# Fitting a helical minibinder to the rod protein FlgB

## The problem this surface poses

The target is FlgB from Alphaproteobacteria, a protein of the rod in the bacterial flagellar basal body. The site is built mostly from helices, with a short loop at one edge. Much of it is alanine, valine, leucine and phenylalanine, which offer a binder shape and greasy surface but few polar handles. Threonines, serines, an asparagine and a lysine are scattered among them. A binder must therefore bury apolar side chains against shallow ground while satisfying the polar groups it covers.

The binder is a minibinder of 63 residues: a long first helix, a loop and a second helix. All structures and outcomes here are computed, not measured, so every effect on binding is a prediction.

Target sequence: MNERLFGIHGAALTLRSERMGVIASNIANAATPGYKARDIDFNAALDARLAAERGGPASDPRTGMVWRQPTMPSLDGNTVELNHEQVAFAENAVAYSATLSFVTAKVNTVTRALKGE

Starting binder sequence: MSKRSRRDDLIEELEELQEELREEQSKVFRLNLDFVDKYFPPGSEAKERFLRELYSEWRRARE

Computed backbone of the complex, before any changes:
Amino acid sequence: MNERLFGIHGAALTLRSERMGVIASNIANAATPGYKARDIDFNAALDARLAAERGGPASDPRTGMVWRQPTMPSLDGNTVELNHEQVAFAENAVAYSATLSFVTAKVNTVTRALKGE
Amino acid sequence: MSKRSRRDDLIEELEELQEELREEQSKVFRLNLDFVDKYFPPGSEAKERFLRELYSEWRRARE
Repeated sequence: MNERLFGIHGAALTLRSERMGVIASNIANAATPGYKARDIDFNAALDARLAAERGGPASDPRTGMVWRQPTMPSLDGNTVELNHEQVAFAENAVAYSATLSFVTAKVNTVTRALKGE
Repeated sequence: MSKRSRRDDLIEELEELQEELREEQSKVFRLNLDFVDKYFPPGSEAKERFLRELYSEWRRARE
């Protein structure tokens, strides 16, 4: 519904929201032994969603899920690198907010034009 | 009698969407502030950068 109304920006909102949840889970489990950090390859997942909207095959909702590649081995099997996850969360959250603000502004502009305001 | 049109239906849908988007903007801003406070070390460069970007985007959204 909303994705069709706003094209790529609608798909991006949904995906940024999902990615925030994944990264937040990584951060919450930074001290959990054996926890394996995940991420979403944003471009791959976005491409799959846009292809599905154009009548392509239904995509697996987990398309684009990847395991985070640690830079250092961990003694407890946890792959979360907290500093990297914090930066990734921040970058994704700001992008979500910016896209949301853009969509909101476009909706407001179109609504005012239709009402003659 | 008032008449319904595609234009009037679209305006109603957009107004509902506009309200949902405003609520989402406020919710996301609060959740990000709460998340930063809980999980970012005080005084860290990552926290300061994130807060600057969050408040910059929040000011833009209010314009």

On the target, the helical residues run from M20 to A28 and from Q86 to K115, and the loop supplies L5 and F6. In the starting model, binder helix 1 follows the second stretch. Its L10, I11 and L14 lie near L114, K115 and T111, L21 sits against V103, T104 and V107, and F35 reaches A24, I27 and F89. From helix 2, F50 covers F89, A90, A93 and V94. Polar contacts include a salt bridge from binder E15 to target K115.

Each step below alters the current baseline, the best design so far. A change is carried forward only if it is predicted to improve on that baseline.

## Step 1: L17I with E24D

Two helix 1 residues change together, L17I and E24D, and predicted affinity falls. The baseline stays as it was. Before the change, L17 rests on target F6, while E24 hydrogen-bonds to Y96 and lies against L100. The model of the variant does not settle on a reliable placement, so its new contacts cannot be read. Aspartate keeps the negative charge of glutamate but is shorter, which may cost the reach to Y96. The pair was not separated, so the loss cannot be assigned to either change.

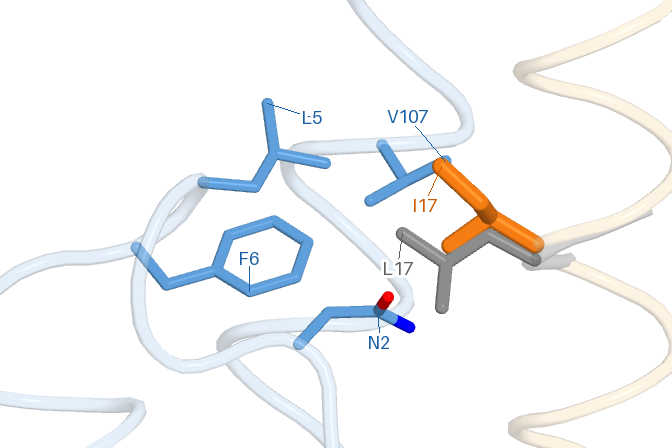
Close-up of L17I near target residues N2, L5, F6 and V107, with the old side chain in gray, the new one in orange and the target's residues in blue. Only one of the repeated predictions is pictured each time, with dashes for its possible hydrogen bonds; only those that persist from model to model count as bonds in the text.

## Step 2: R7V

Near the start of helix 1, R7V is predicted to be harmless, with no gain, and the baseline is kept. The arginine side chain hydrogen-bonds to the backbone of target L114. Valine cannot make that bond and leaves only a faint contact with L114. The likely inference is that this one hydrogen bond, made by a long and flexible side chain, adds little to the computed binding.

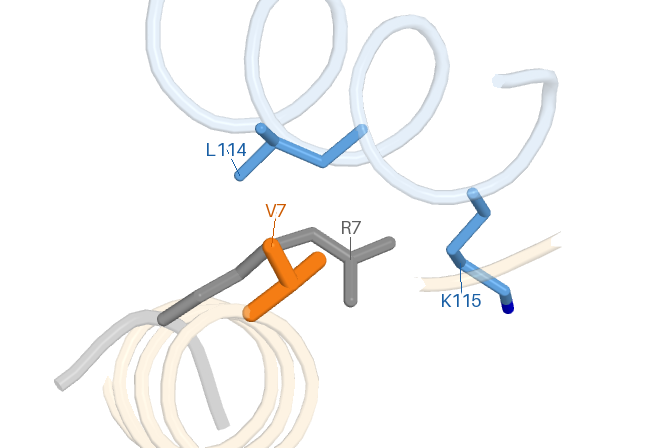
Close-up of R7V beside target residues L114 and K115.

## Step 3: F50L with E53K

Helix 2 takes two changes, F50L and E53K, and computed binding is level with the baseline, which remains in place. F50 spans F89, A90, A93 and V94 on the target; leucine, being smaller and not aromatic, keeps only A90. At 53, lysine holds on to V94 much as glutamate did, despite the reversed charge. Elsewhere, Q18 loses its packing against N108. The thinner contact at 50 would suggest a loss, and the contacts do not explain why none is predicted.

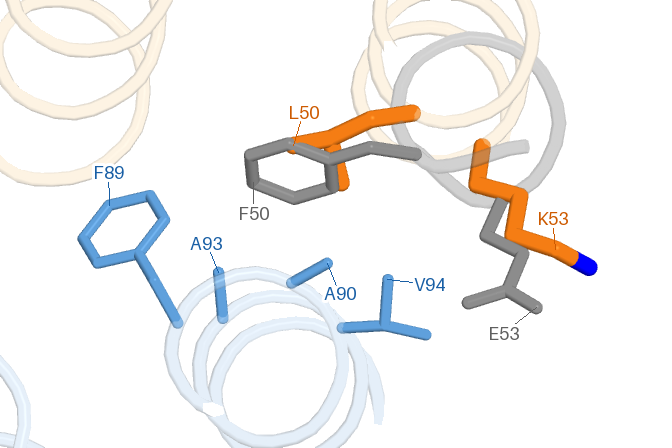
Close-up of F50L and E53K facing target residues F89, A90, A93 and V94.

## Step 4: L31A

With L31A, in helix 1, the modelled interface improves, and the alanine joins the baseline. Neither the leucine nor the alanine makes a steady contact with the target, so nothing at the interface accounts for the gain. An effect within the binder itself is possible, since alanine is smaller and favors helices, but the contacts cannot confirm it.

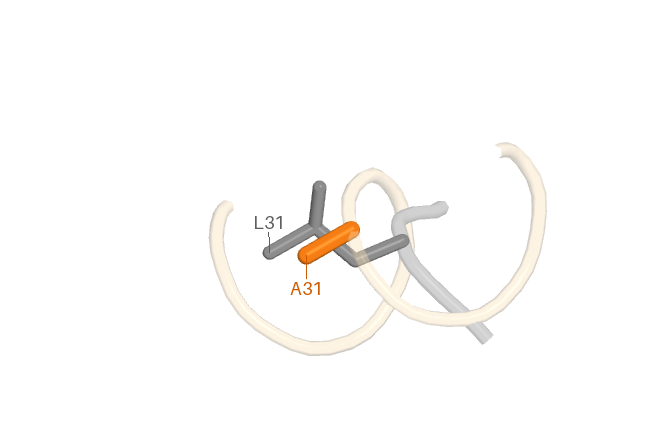
Close-up of L31A, where no target residue is close enough to be drawn.

## Step 5: E53R

E53R swaps an acidic side chain in helix 2 for a long basic one, and predicted binding is unchanged. The glutamate stays. In the current baseline E53 only grazes target V94, whereas arginine lies more fully against it. At the same time, E57 loses its hydrogen bond to S101. A small gain in one place and a small loss in another may simply offset each other.

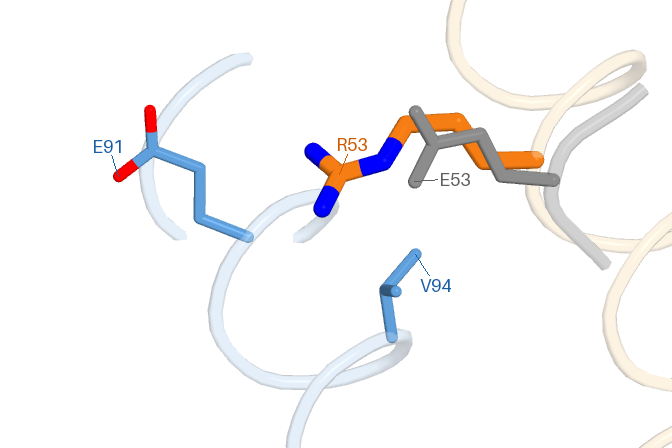
Close-up of E53R near target residues E91 and V94.

## Step 6: R49E

Also in helix 2, R49E reverses a charge, yet computed binding neither rises nor falls, and R49 is retained. Neither side chain has a lasting contact with the target. Distance is the plain inference: a charge this far from the partner has little to act on.

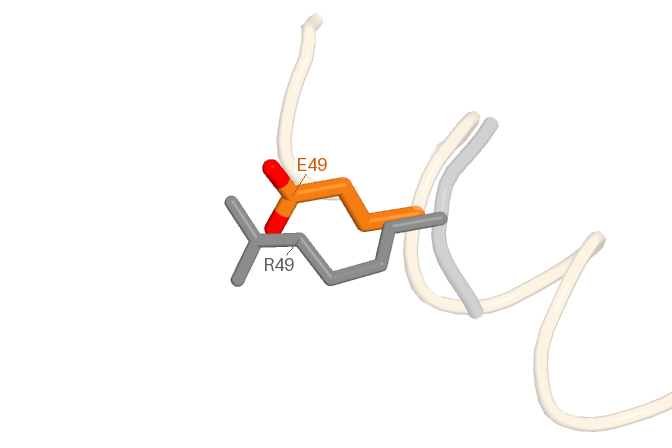
Close-up of R49E, with no target residue near enough to be drawn.

## Step 7: E24F with N32T

This step returns to position 24 with E24F and adds N32T, further along helix 1. Together they are predicted to be harmful, and the baseline does not move. E24 hydrogen-bonds to target Y96 and rests on L100, while N32 lightly meets M20, F89, A93 and S97. No dependable placement emerges for the variant, so its contacts are unknown. Phenylalanine cannot replace the hydrogen bond of glutamate, which may matter here, but N32T could equally share the blame.

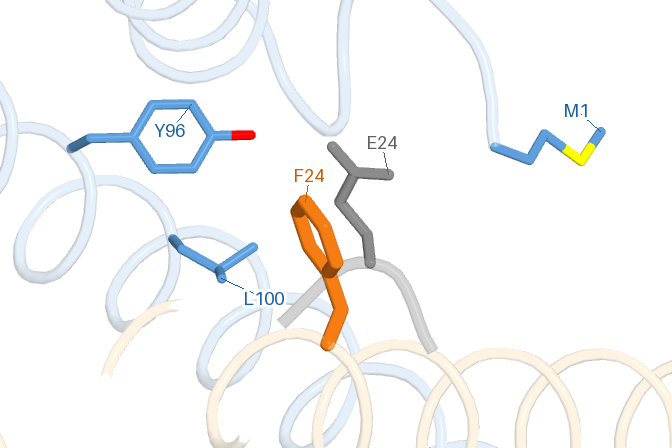
Close-up of E24F near target residues M1, Y96 and L100.

## Step 8: L17W

L17W puts a much larger aromatic side chain at a helix 1 position seen in step 1. Predicted affinity holds steady, so leucine remains. L17 touches F6 and V107 of the target; tryptophan keeps both and adds N2, L5 and V103. The wider contact brings no computed benefit. Perhaps the cost of placing so bulky a group cancels what it gains, though the contacts alone cannot show this.

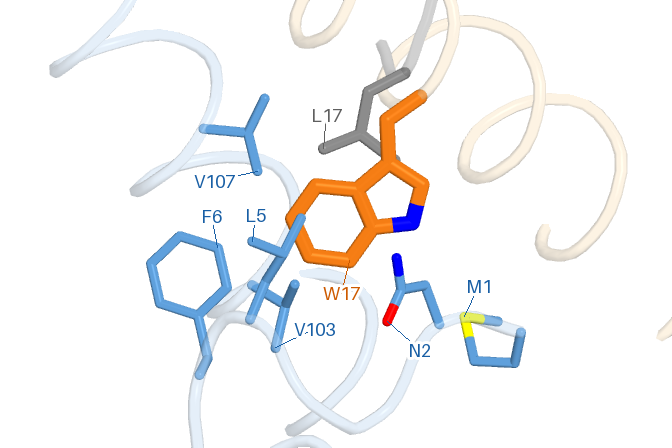
Close-up of L17W among target residues M1, N2, L5, F6, V103 and V107.

## Step 9: F40T

In the loop between the helices, F40T is predicted to reduce binding, and the phenylalanine stays. F40 lies against the side of target Q86. With threonine in its place, the model no longer gives a trustworthy arrangement, so the new contacts cannot be described. Threonine is small and lacks an aromatic ring, and the likely inference is that it cannot cover Q86 as phenylalanine does.

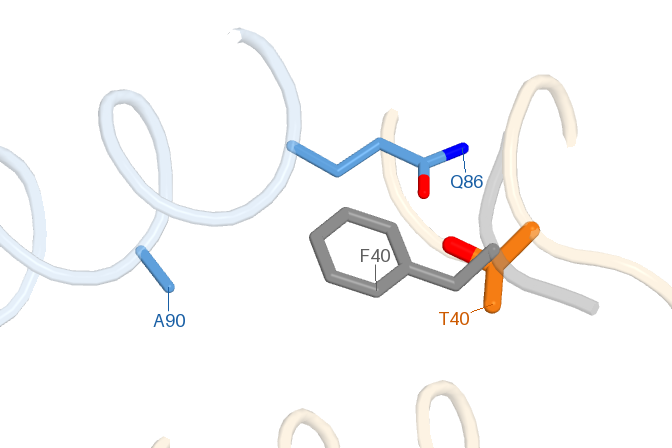
Close-up of F40T near target residues Q86 and A90.

## Step 10: E53Q

E53Q removes the charge at position 53 while keeping nearly the same size. Predicted binding is unaffected, and the glutamate stays in the baseline. Glutamine sits more firmly on V94 than glutamate, which only brushes it, but E57 again loses its hydrogen bond to S101. With lysine, arginine and now glutamine all giving level results, charge at this position seems to matter little.

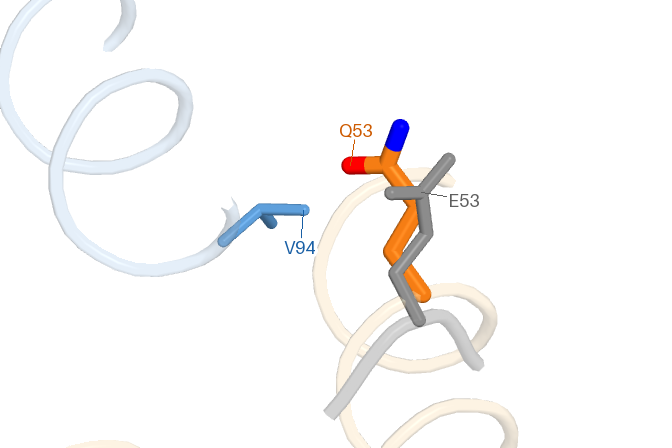
Close-up of E53Q against target residue V94.

## Step 11: P41H

Next to F40 in the loop, P41H leaves computed binding where it was, and proline is kept. P41 has only a glancing contact with target Q86, and histidine has no lasting one. Because so little contact existed to begin with, its loss plausibly costs nothing.

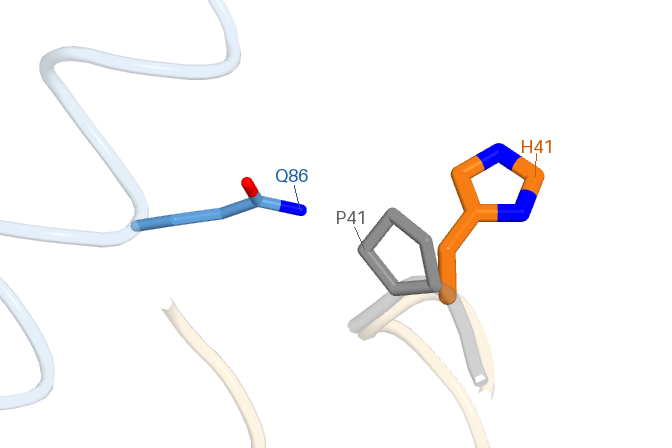
Close-up of P41H beside target residue Q86.

## Step 12: Q18H

Q18H, in the middle of helix 1, raises predicted affinity, so histidine enters the baseline. Q18 hydrogen-bonds to target N108 and packs against it. Histidine gives up that hydrogen bond but covers both T104 and N108, and nearby Q25 also comes to rest on T104. A plausible reading is that the flat aromatic ring suits this mixed patch, where broader contact makes up for the lost bond.

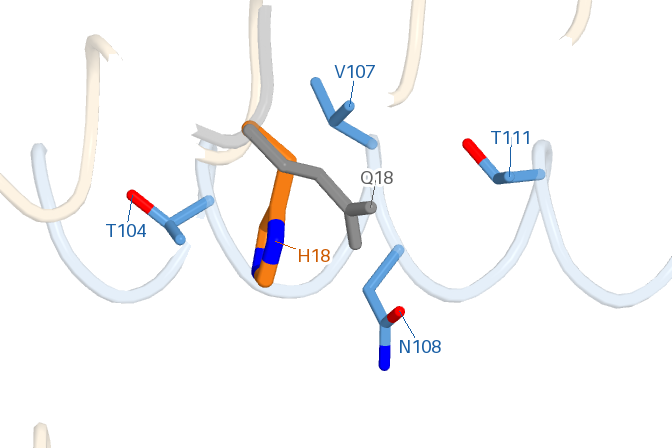
Close-up of Q18H near target residues T104, V107, N108 and T111.

## Step 13: L10Q with H18N

Two helix 1 positions change here, L10Q and H18N, and the modelled interface deteriorates. Both original residues stay. L10 packs against target L114, but glutamine there makes only slight contact. H18 covers T104 and N108; asparagine merely skims T104, V107 and N108, and Q25 loses its hold on T104. Both replacements are polar and cover less of the target, which fits the loss, but the step does not reveal how much each contributes.

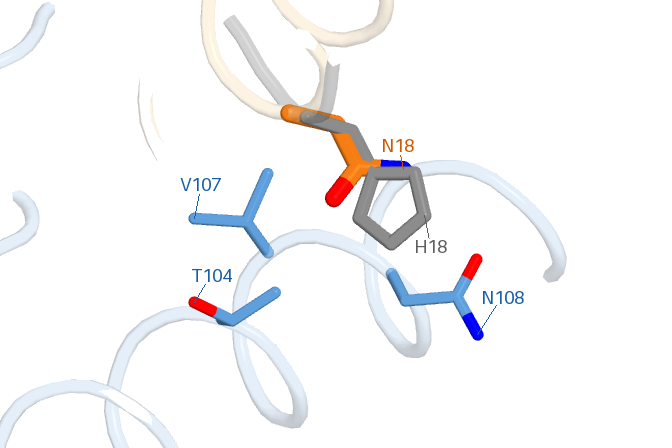
Close-up of H18N near target residues T104, V107 and N108.

## Step 14: R22L with F40Y

One change in helix 1, R22L, is paired with one in the loop, F40Y. Computed binding goes up, and both are carried forward. R22 makes only a passing contact with target T104, whereas leucine packs against it. Tyrosine keeps the contact of F40 with Q86, and its side chain adds a hydrogen bond to the backbone of Q86. Either gain could underlie the improvement, but since the two were made together, the credit cannot be divided.

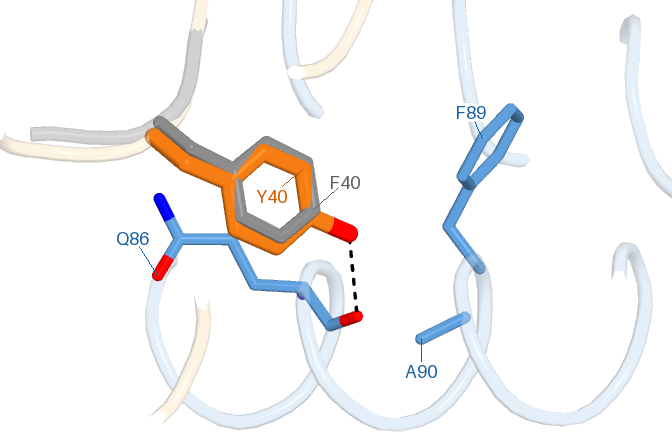
Close-up of F40Y near target residues Q86, F89 and A90.

## Step 15: F50L

F50L now appears alone, and predicted binding is reduced, so phenylalanine stays. Of the four target residues F50 covers, F89, A90, A93 and V94, leucine keeps only A90. Neighbors partly compensate: Y40 reaches F89, L54 reaches A93 and A61 reaches S101, although Q25 drops T104. The smaller side chain probably leaves this patch less well filled than the neighbors can repair.

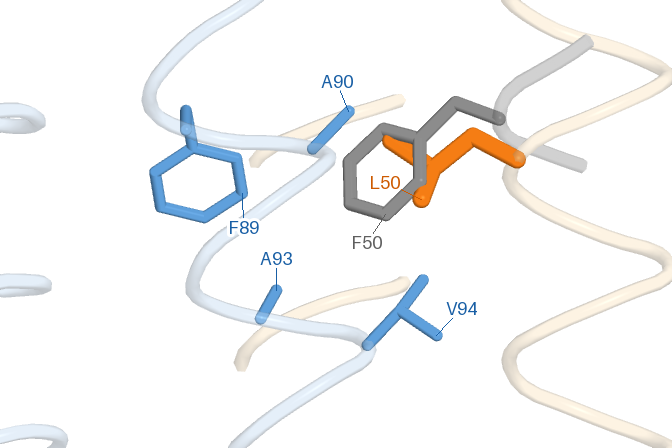
Close-up of F50L facing target residues F89, A90, A93 and V94.

## Step 16: S2N with F50L

F50L returns, this time with S2N near the start of the chain. The pair is predicted to be harmful, and the baseline stands. Residue 2 has no steady contact with the target before or after. At 50, the contact again shrinks to A90. L54 gains A93, A61 gains S101, and the backbone of E57 hydrogen-bonds to S101, while Q25 loses T104. The fall matches that of F50L alone, so S2N need not be invoked to explain it.

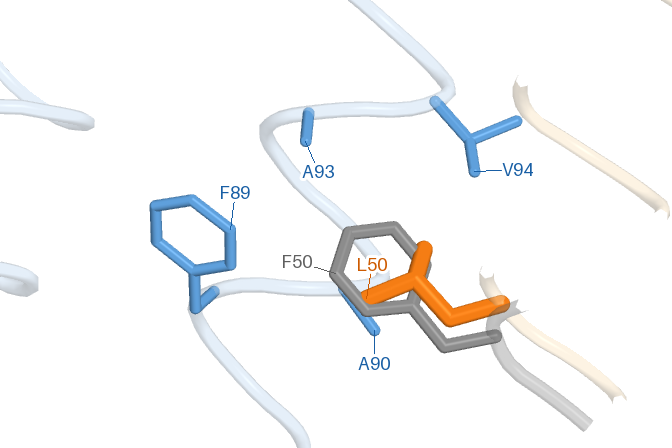
Close-up of F50L from the paired change, facing target residues F89, A90, A93 and V94.

## The best design

The best design is the baseline reached in step 14. It differs from the start by L31A, Q18H, R22L and F40Y, and its predicted improvement over the start is large.

Best binder sequence: MSKRSRRDDLIEELEELHEELLEEQSKVFRANLDFVDKYYPPGSEAKERFLRELYSEWRRARE

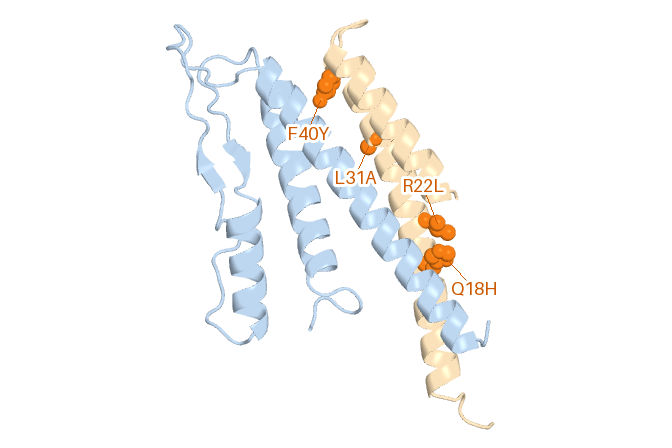
The whole final complex, with the target in pale blue, the binder in pale orange and the side chains that differ from the start as orange spheres.

## What this target wants from a binder

The predictions favor a broad aromatic side chain at binder position 50, over target F89, A90, A93 and V94. Leucine there is predicted to be worse in the later baseline, both alone and beside S2N, although with E53K in the starting design it made no difference. Position 40, over Q86, also favors an aromatic group. Threonine alone is predicted to weaken binding, while tyrosine appears in a pair that strengthens it.

Along helix 1, histidine at 18 is favored over glutamine for covering T104 and N108. Leucine at 22 is promising beside T104, but its effect was never separated from that of F40Y. An apolar residue at 10, against L114, and glutamate at 24, near Y96 and L100, look worth keeping, though the evidence for each comes only from paired changes. Position 17 accepts leucine or tryptophan equally, so extra contact is not a gain in itself.

Positions 7, 41, 49 and 53 tolerated the replacements tried, which makes them poor places to expect large gains. Alanine at 31 is favored for reasons the interface does not show. What the predictions advise against is shrinking the aromatic residues at 40 and 50, or trading well-packed side chains for small polar ones over the greasy parts of this surface.